Client: The target is a DUF7660 domain-containing protein from Micromonospora: MAVWRRDAGEAAMAEDDNRPLKRVDSLDDLVTWLRWIADDVARDPDAVENMTTDRYLEACAAYLQDRSRLQKRAGHPLPAQPTWQLLADALHAGCFYE

The starting binder is an antibody Fv: VH: EVQLVQSGAEVKKPGSSVKVSCKASGGTFSRSAISWVRQAPGQGLEWMGVIYLLLGGADYAQKFQGRVTITADESTSTAYMELSSLRSEDTAVYYCARGNGSLDPGYLEYWGQGTLVTVSS VL: NFMLTQPHSVSESPGKTVTISCTRSSGSIDSKYLQWYQQRPGSAPTTVIYRGSNRPSGVPDRFSGSIDSSSNSASLTISGLKTEDEADYYCQSLDSSTYHWVFGGGTKLTVL

This is the structural model for those sequences.
């Protein structure tokens, strides 16, 4: 439910960000989110760091692993069942996570 | 395209603290991880820690745990490394470094010019 | 909790080939988390190999990296040595138990 994370980059880019949703709380929200990411990638492919499927999937995995470890250290471990927002965050981060 | 510009050299007394800045330009700062690596004169590279800006957390090498704090100011695209309780063996060039946003988390493609910190009485 | 051991120095003549080793003391060496850096005197390090064998854009193809699982080591090979290759070289890998990055001790390459 409650997700510890820092979205400082979103705040810095808020006025230029055409995100369709502020939160992802359902399957329908996740579908909307994924279609937005796909459109955003199509508009600016040079902004995508992970251009191949294997790099994308590895970035998604790395994001989830790092997020889980850092949240556990902060006293806010990820829940046993993932939230829709966690999936949304990981699928977006896969495009650029280092 | 990505550039990391660090603050200037400093001379410090034992027991004091130093805070080195690393201003990033090019690329997306808020989605990056900024690492700090130091090098004592005539010695090798030593990893100090990293801040994950997207996730808002940091990892520190055990040797520096409790003495080092790595922070960032998103509004100025600047990372900071503060090292406290300075000793003469902390005399070193301090580098900030960043990956290129790929799968390779230890791949430090972009490096700052280095900041010499001299600790002497 | 491991060390990366490199020879302290190596030397070779221009045009020849040199190999710098990097041996991991415990745990298996993993190409996904293995980089090589070059550092010329007075300069910041630059990456010459990432993920065990990949070259960043601009690094000549005479630089190559490899992994030998049987000796638990990585190698940086520089063929066609040039005087500009004279530098210190560092390997780097991940300590997955602590999520800390570890550098090797460094190797001074002299081109005579």
């Amino acid at each position: 439910m409650a997700v510890w994370r820092r979205d400082a980059g979103e705040a810095a880019m808020a006025e230029d960000d055409n995100r369709p949703l502020k939160r992802v709380d359902s399957l329908d929200d996740l579908v909307t989110w994924l279609r937005w990411i796909a459109d955003d990638v199509a508009r600016d492919p040079d902004a995508v760091e992970n251009m191949t499927t294997d790099r994308y999937l590895e970035a998604c995995a790395a994001y989830l692993q790092d997020r889980s470890r850092l949240q556990k250290r902060a006293g806010h471990p990820l829940p046993a069942q993932p939230t829709w927002q966690l999936l949304a965050d990981a699928l977006h981060a896969g495009c650029f996570y280092e | 395209e990505v550039q990391l510009v660090q603050s200037g050299a400093e001379v410090k007394k034992p027991g004091s603290s130093v805070k080195v800045s690393c201003k990033a330009s090019g690329g997306t700062f808020s989605r990056s991880a900024i690492s700090w690596v130091r090098q004592a004169p005539g010695q090798g590279l030593e990893w100090m820690g990293v801040i994950y800006l997207l996730l808002g957390g940091a990892d520190y090498a055990q040797k520096f745990q409790g003495r080092v704090t790595i922070t960032a100011d998103e509004s100025t695209s600047t990372a900071y490394m503060e090292l406290s309780s300075l000793r003469s063996e902390d005399t070193a060039v301090y580098y900030c470094a960043r990956g290129n946003g790929s799968l390779d988390p230890g791949y430090l493609e972009y490096w700052g010019q280095g900041t010499l910190v001299t600790v002497s009485s | 909790n491991f060390m990366l051991t490199q020879p302290h120095s190596v030397s070779e003549s221009p045009g020849k080939t040199v190999t710098i080793s990097c041996t991991r003391s415990s745990g298996s060496i993993d190409s996904k988390y293995l980089q090589w850096y070059q550092q010329r005197p007075g300069s910041a390090p630059t990456t010459v190999i990432y993920r065990g064998s990949n070259r960043p854009s601009g690094v000549p193809d005479r630089f190559s990296g490899s992994i030998d699982s049987s000796s638990n080591s990585a190698s940086l090979t520089i063929s066609g040595l040039k005087t500009e290759d004279e530098a210190d070289y560092y390997c780097q890998s991940l300590d997955s138990s602590t999520y800390h990055w570890v550098f090797g001790g460094g190797t001074k390459l002299t081109v005579l």

Where do they meet?

Consultant: On a largely helical surface bordered by loops. I mark the binder's heavy and light chains H: and L:, leave target residues unprefixed, and number each chain sequentially. In CDR-H2, H:Y52, H:L54 and H:L55 cover a patch including Y63, L70, F96 and Y97, while H:D59 forms salt bridges with R69 and R73. H:L103 rests against R55 and E58, and L:Y99 against R69. All structures and outcomes here are computed predictions, untested by experiment.

Client: What would you anticipate from H:S102D?

Consultant: A large predicted decline in binding. This CDR-H3 serine only grazes N50, R55, Y97 and E98. The mutant has no reliable pose, so I can only infer that aspartate crowds the spot or is repelled by E98.

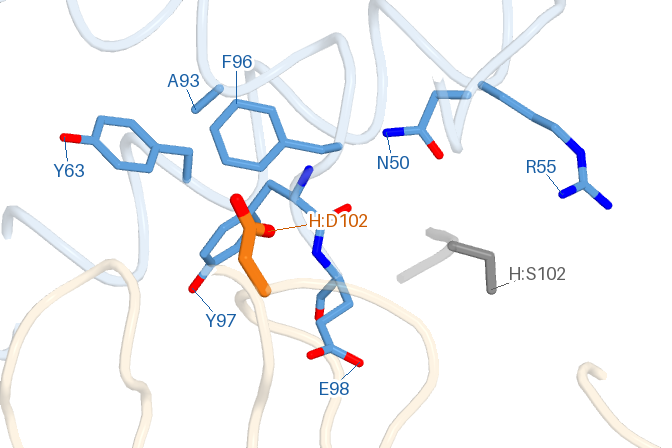
H:S102D is overlaid on the earlier pose near N50, R55, Y97 and E98, with the old side chain gray, the new one orange and target residues blue. In every panel, a dashed line is a polar contact in that particular model; the description keeps to bonds found in a majority of the models.

Client: Does L:K32G make the association less stable?

Consultant: Yes, it is predicted to be less stable. The CDR-L1 lysine lightly touches E58, and the glycine mutant cannot be placed with confidence. Even a glancing positive charge may be useful beside that acid.

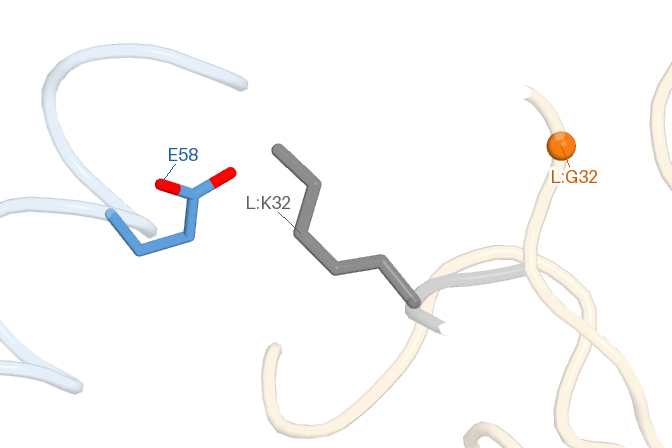
L:K32G is overlaid on the earlier pose beside E58.

Client: Do H:Y52R and H:L55P together improve on the baseline?

Consultant: No, predicted binding falls sharply. H:Y52 lies against L70, and H:L55 nestles among Y63, D66, R67, L70 and Y97. No dependable pose emerges for the mutant. Arginine brings charge to a hydrophobic contact and proline constrains the backbone, so either could be responsible.

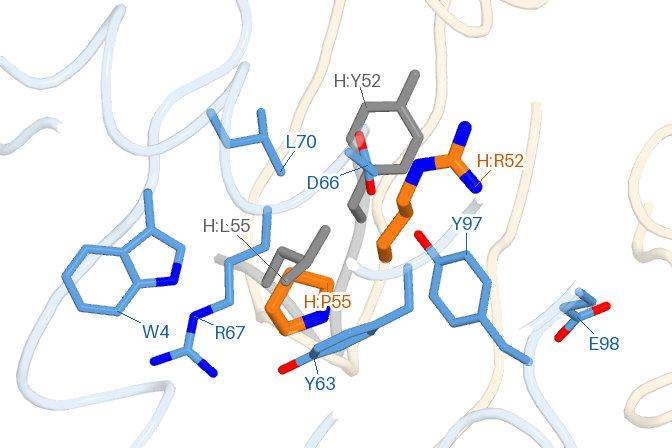
H:Y52R and H:L55P appear with Y63, D66, R67, L70 and Y97.

Client: What would you expect from H:L55Y alone?

Consultant: A steep decline in modelled binding, with no trustworthy pose to replace leucine's contacts. The space around Y63, L70 and Y97 probably suits a compact, branched side chain better than a long aromatic one.

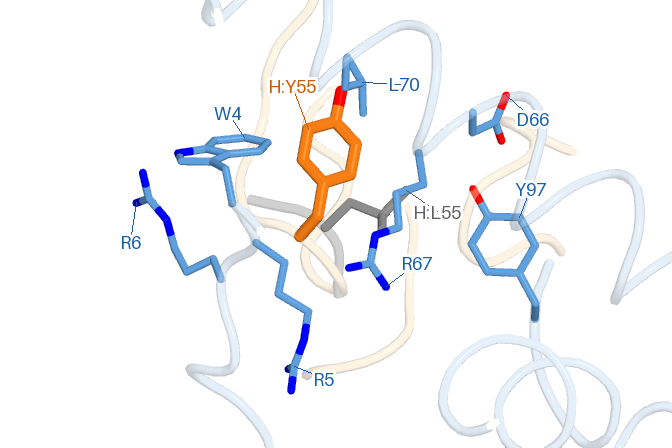
H:L55Y is overlaid on the earlier pose among W4, D66, R67, L70 and Y97.

Client: Does H:S102G destabilize the complex?

Consultant: No, predicted stability is about the same. Serine's faint contacts give way to backbone-to-backbone hydrogen bonds with Y97 and E98. Glycine may allow a closer approach while paying for it in flexibility. The starting design remains the baseline.

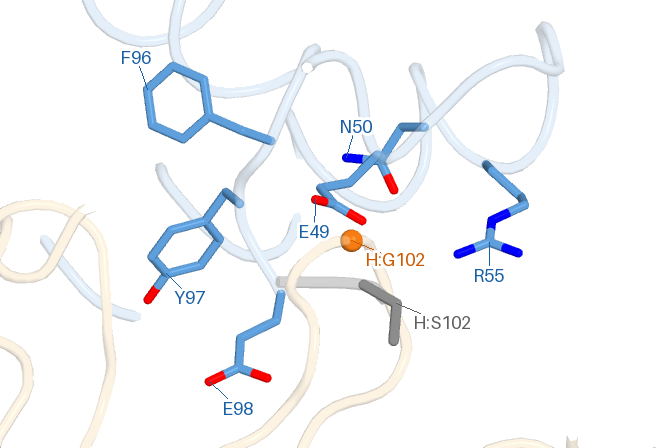
H:S102G is shown with N50, R55, Y97 and E98.

Client: Does H:L54M bind better than the baseline?

Consultant: Yes, predicted binding improves. Leucine touches Y63, F96 and Y97, whereas methionine keeps only Y97. Elsewhere, H:R31 in CDR-H1 settles against E98 and gains a backbone hydrogen bond with it, while H:L103 loses R55. The flexible, unbranched methionine may let neighbouring loops seat differently. This mutant becomes the baseline.

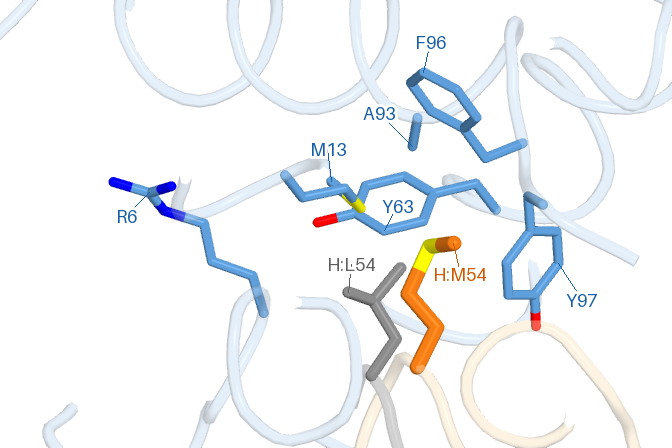
H:L54M is shown with Y63, A93, F96 and Y97.

Client: What outcome do you anticipate for H:D104E?

Consultant: Essentially no change in predicted binding. The CDR-H3 aspartate has no lasting target contact, while glutamate, one carbon longer, reaches R55 for a salt bridge. H:L103 also regains R55, but H:R31 loses its hold on E98. The gains and losses may cancel, and the baseline stays.

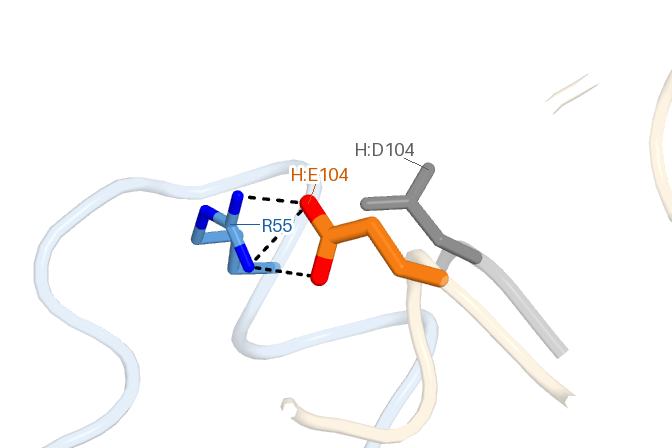
H:D104E appears beside R55.

Client: Does combining H:N100P with H:D104E make the association less stable?

Consultant: No, it is predicted to become more stable. H:N100 brushes R55, whereas proline has no steady contact, and H:E104 again bridges to R55. The pose shifts: H:S102 meets E49, and the H:L103 backbone hydrogen-bonds to N50 and R55, while H:R31 lets go of A47 and E98.

Since glutamate alone makes little difference, the proline appears to matter, perhaps by shaping CDR-H3. Whether it helps without glutamate is unknown. Both mutations enter the baseline.

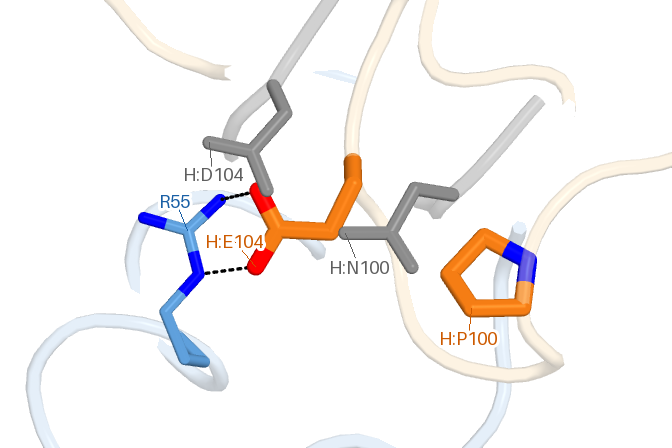
H:N100P and H:D104E are shown with R55.

Client: Does L:H100E improve on that baseline?

Consultant: Yes, computed binding improves, and the mutation is kept. Neither histidine nor glutamate at this CDR-L3 position holds a target contact, so the contacts don't explain the gain.

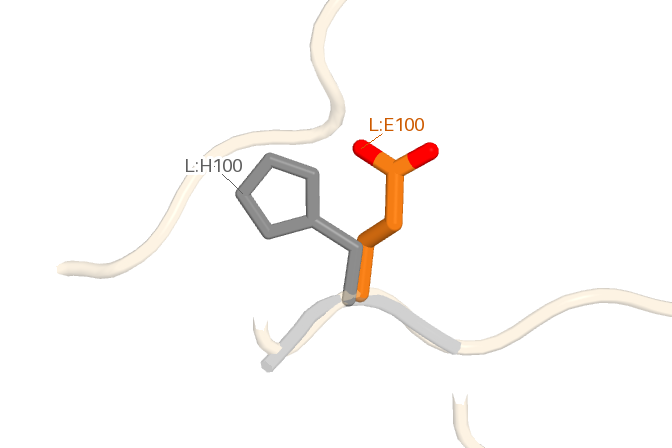
L:H100E is shown with no target residue near enough to draw.

Client: What would you expect from H:S102L?

Consultant: A large predicted decline. Serine sits against E49, but leucine meets A59, A62, Y97 and E98. Its neighbour H:L103 now leans on R55, losing A59 and its backbone hydrogen bonds to N50 and R55. Leucine seems to compete for that neighbour's place. Together with the aspartate and glycine mutants, this suggests the position needs to stay small.

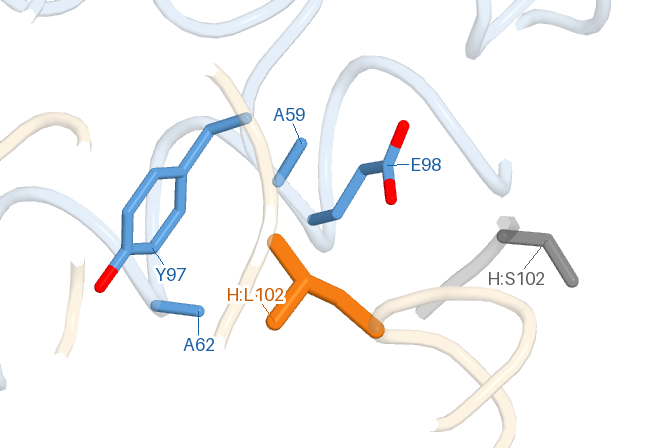
H:S102L appears with A59, A62, Y97 and E98, with the old binder overlaid on the new pose.

Client: Does L:Y99R loosen the association?

Consultant: Yes, the modelled complex is far less stable. The CDR-L3 tyrosine lies against R69. Arginine keeps that contact and adds a salt bridge to D66, but puts two positive charges close together. Although H:A33 gains a backbone hydrogen bond to E98, H:L103 loses its bonds to N50 and R55, and H:M54 loses a contact it now has with F96. Repulsion and those losses plausibly outweigh the new bridge.

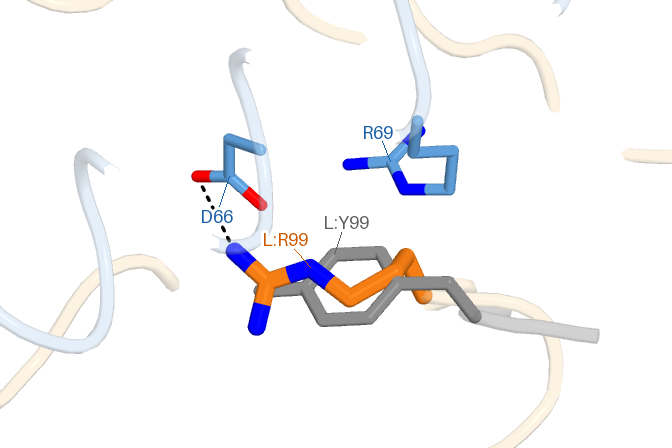
L:Y99R is shown with D66 and R69.

Client: Compared with the baseline, does H:E104Y improve binding?

Consultant: No, predicted binding declines. The R55 salt bridge becomes a glancing touch, and the pose shifts. H:T28 gains a hydrogen bond to E49 and H:R31 bonds to A47 and E98, but H:S102 leaves E49 and H:L103 loses its backbone bonds. Glutamate probably helps hold the proline-containing loop in position.

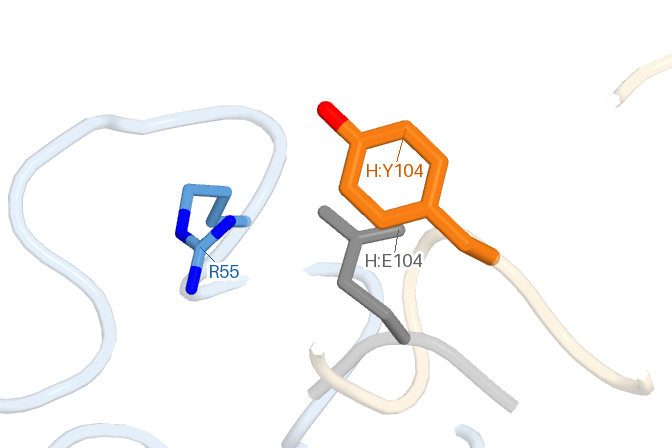
H:E104Y appears beside R55.

Client: What do you anticipate for H:L103Y?

Consultant: A predicted improvement, making this the baseline. Like leucine, tyrosine lies against E58, A59, A62, Y97 and E98, with backbone hydrogen bonds to N50 and R55. The partners are unchanged and don't explain the gain, though the larger ring may fill the space more fully.

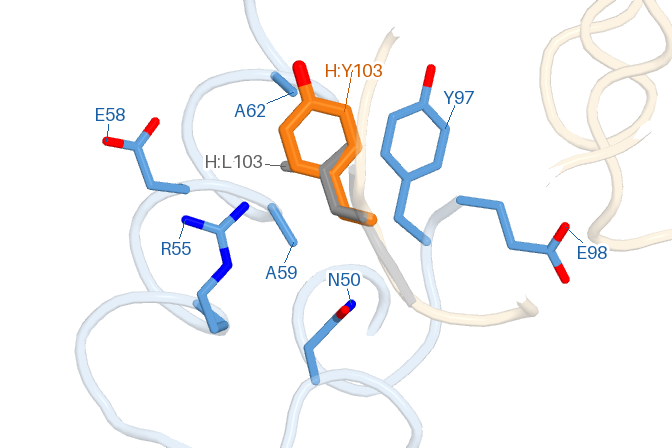
H:L103Y is shown among N50, R55, E58, A59, A62, Y97 and E98.

Client: Does L:L94Y make the complex less stable?

Consultant: No, computed stability is about the same. Neither residue at this CDR-L3 position keeps in contact with the target. A hydrogen bond from H:Y52 to R69 disappears without evident cost. The mutation is not carried forward.

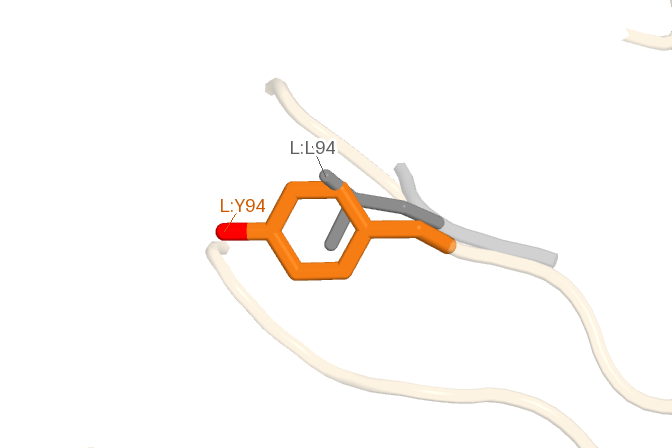
L:L94Y is shown with no target residue within drawing range.

Client: Does H:G101P bind better than the baseline?

Consultant: No, binding is expected to weaken. This CDR-H3 glycine skims E49, F96 and E98, while proline presses against E49 alone. The loop may need a backbone shape that glycine adopts more easily.

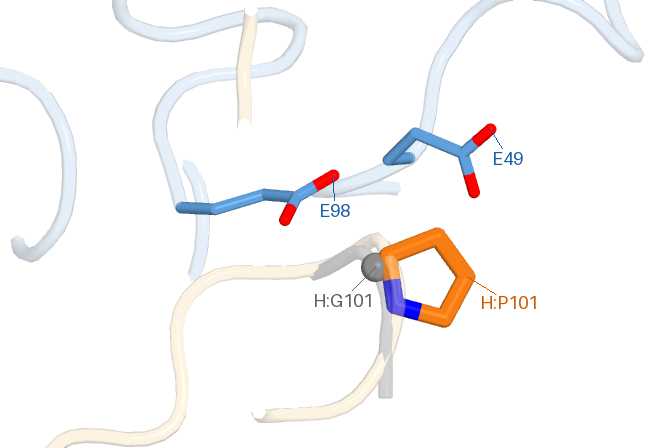
H:G101P appears with E49 and E98.

Client: What would you expect from H:G101Y?

Consultant: A predicted decline. Tyrosine also trades glycine's light contacts for a firmer one with E49, but H:S102 loses E49 and H:L55 loses a contact with W4. Two such different replacements both faring worse suggests that glycine's small size or backbone freedom matters.

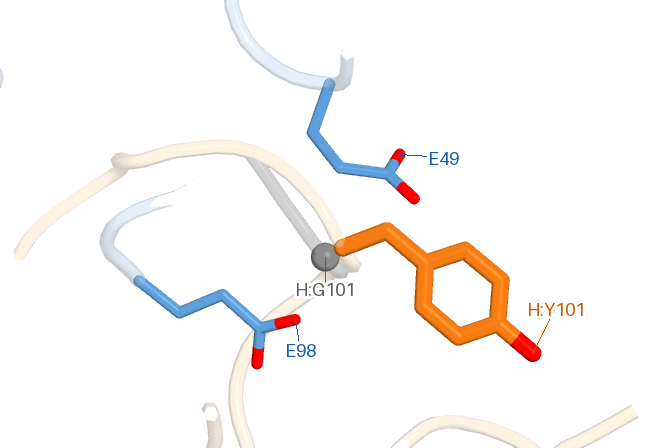
H:G101Y appears with E49 and E98.

Client: Which design comes out best overall?

Consultant: The one carrying H:L54M, H:N100P, H:L103Y, H:D104E and L:H100E: VH: EVQLVQSGAEVKKPGSSVKVSCKASGGTFSRSAISWVRQAPGQGLEWMGVIYLMLGGADYAQKFQGRVTITADESTSTAYMELSSLRSEDTAVYYCARGPGSYEPGYLEYWGQGTLVTVSS VL: NFMLTQPHSVSESPGKTVTISCTRSSGSIDSKYLQWYQQRPGSAPTTVIYRGSNRPSGVPDRFSGSIDSSSNSASLTISGLKTEDEADYYCQSLDSSTYEWVFGGGTKLTVL

It is predicted to bind far better than the starting design, with moderate confidence in the modelled interface.

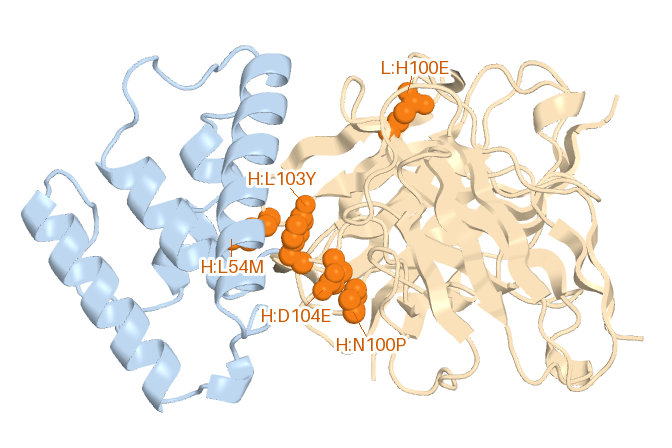
The final complex has the target in pale blue and the binder in pale orange, with side chains that differ from the start as orange spheres.

Client: So what does this target want from a binder?

Consultant: The predictions favor an interface carried by two heavy-chain loops. In CDR-H2, they favor flexible, hydrophobic H:M54 against A93, F96 and Y97, and compact H:L55 among Y63, L70 and Y97. H:Y52 meets R69 and L70, and acidic H:D59 pairs with R69 and R73, though no mutant isolates either one's contribution.

In CDR-H3, they favor H:P100 together with H:E104, whose acid reaches R55. Between them sit glycine at H:101, a small residue at H:102, and aromatic H:Y103 over A59 and A62, its backbone bonded to N50 and R55. On the light chain, they favor positive L:K32 beside E58, uncharged L:Y99 against R69 and, for unclear reasons, L:E100.

They argue against tyrosine at H:55, bulk or rigidity at H:101, aspartate or leucine at H:102, arginine at L:99 facing R69, and removing the charges at L:32 or H:104. A new contact is not expected to pay when it comes at the cost of the backbone hydrogen bonds at H:103.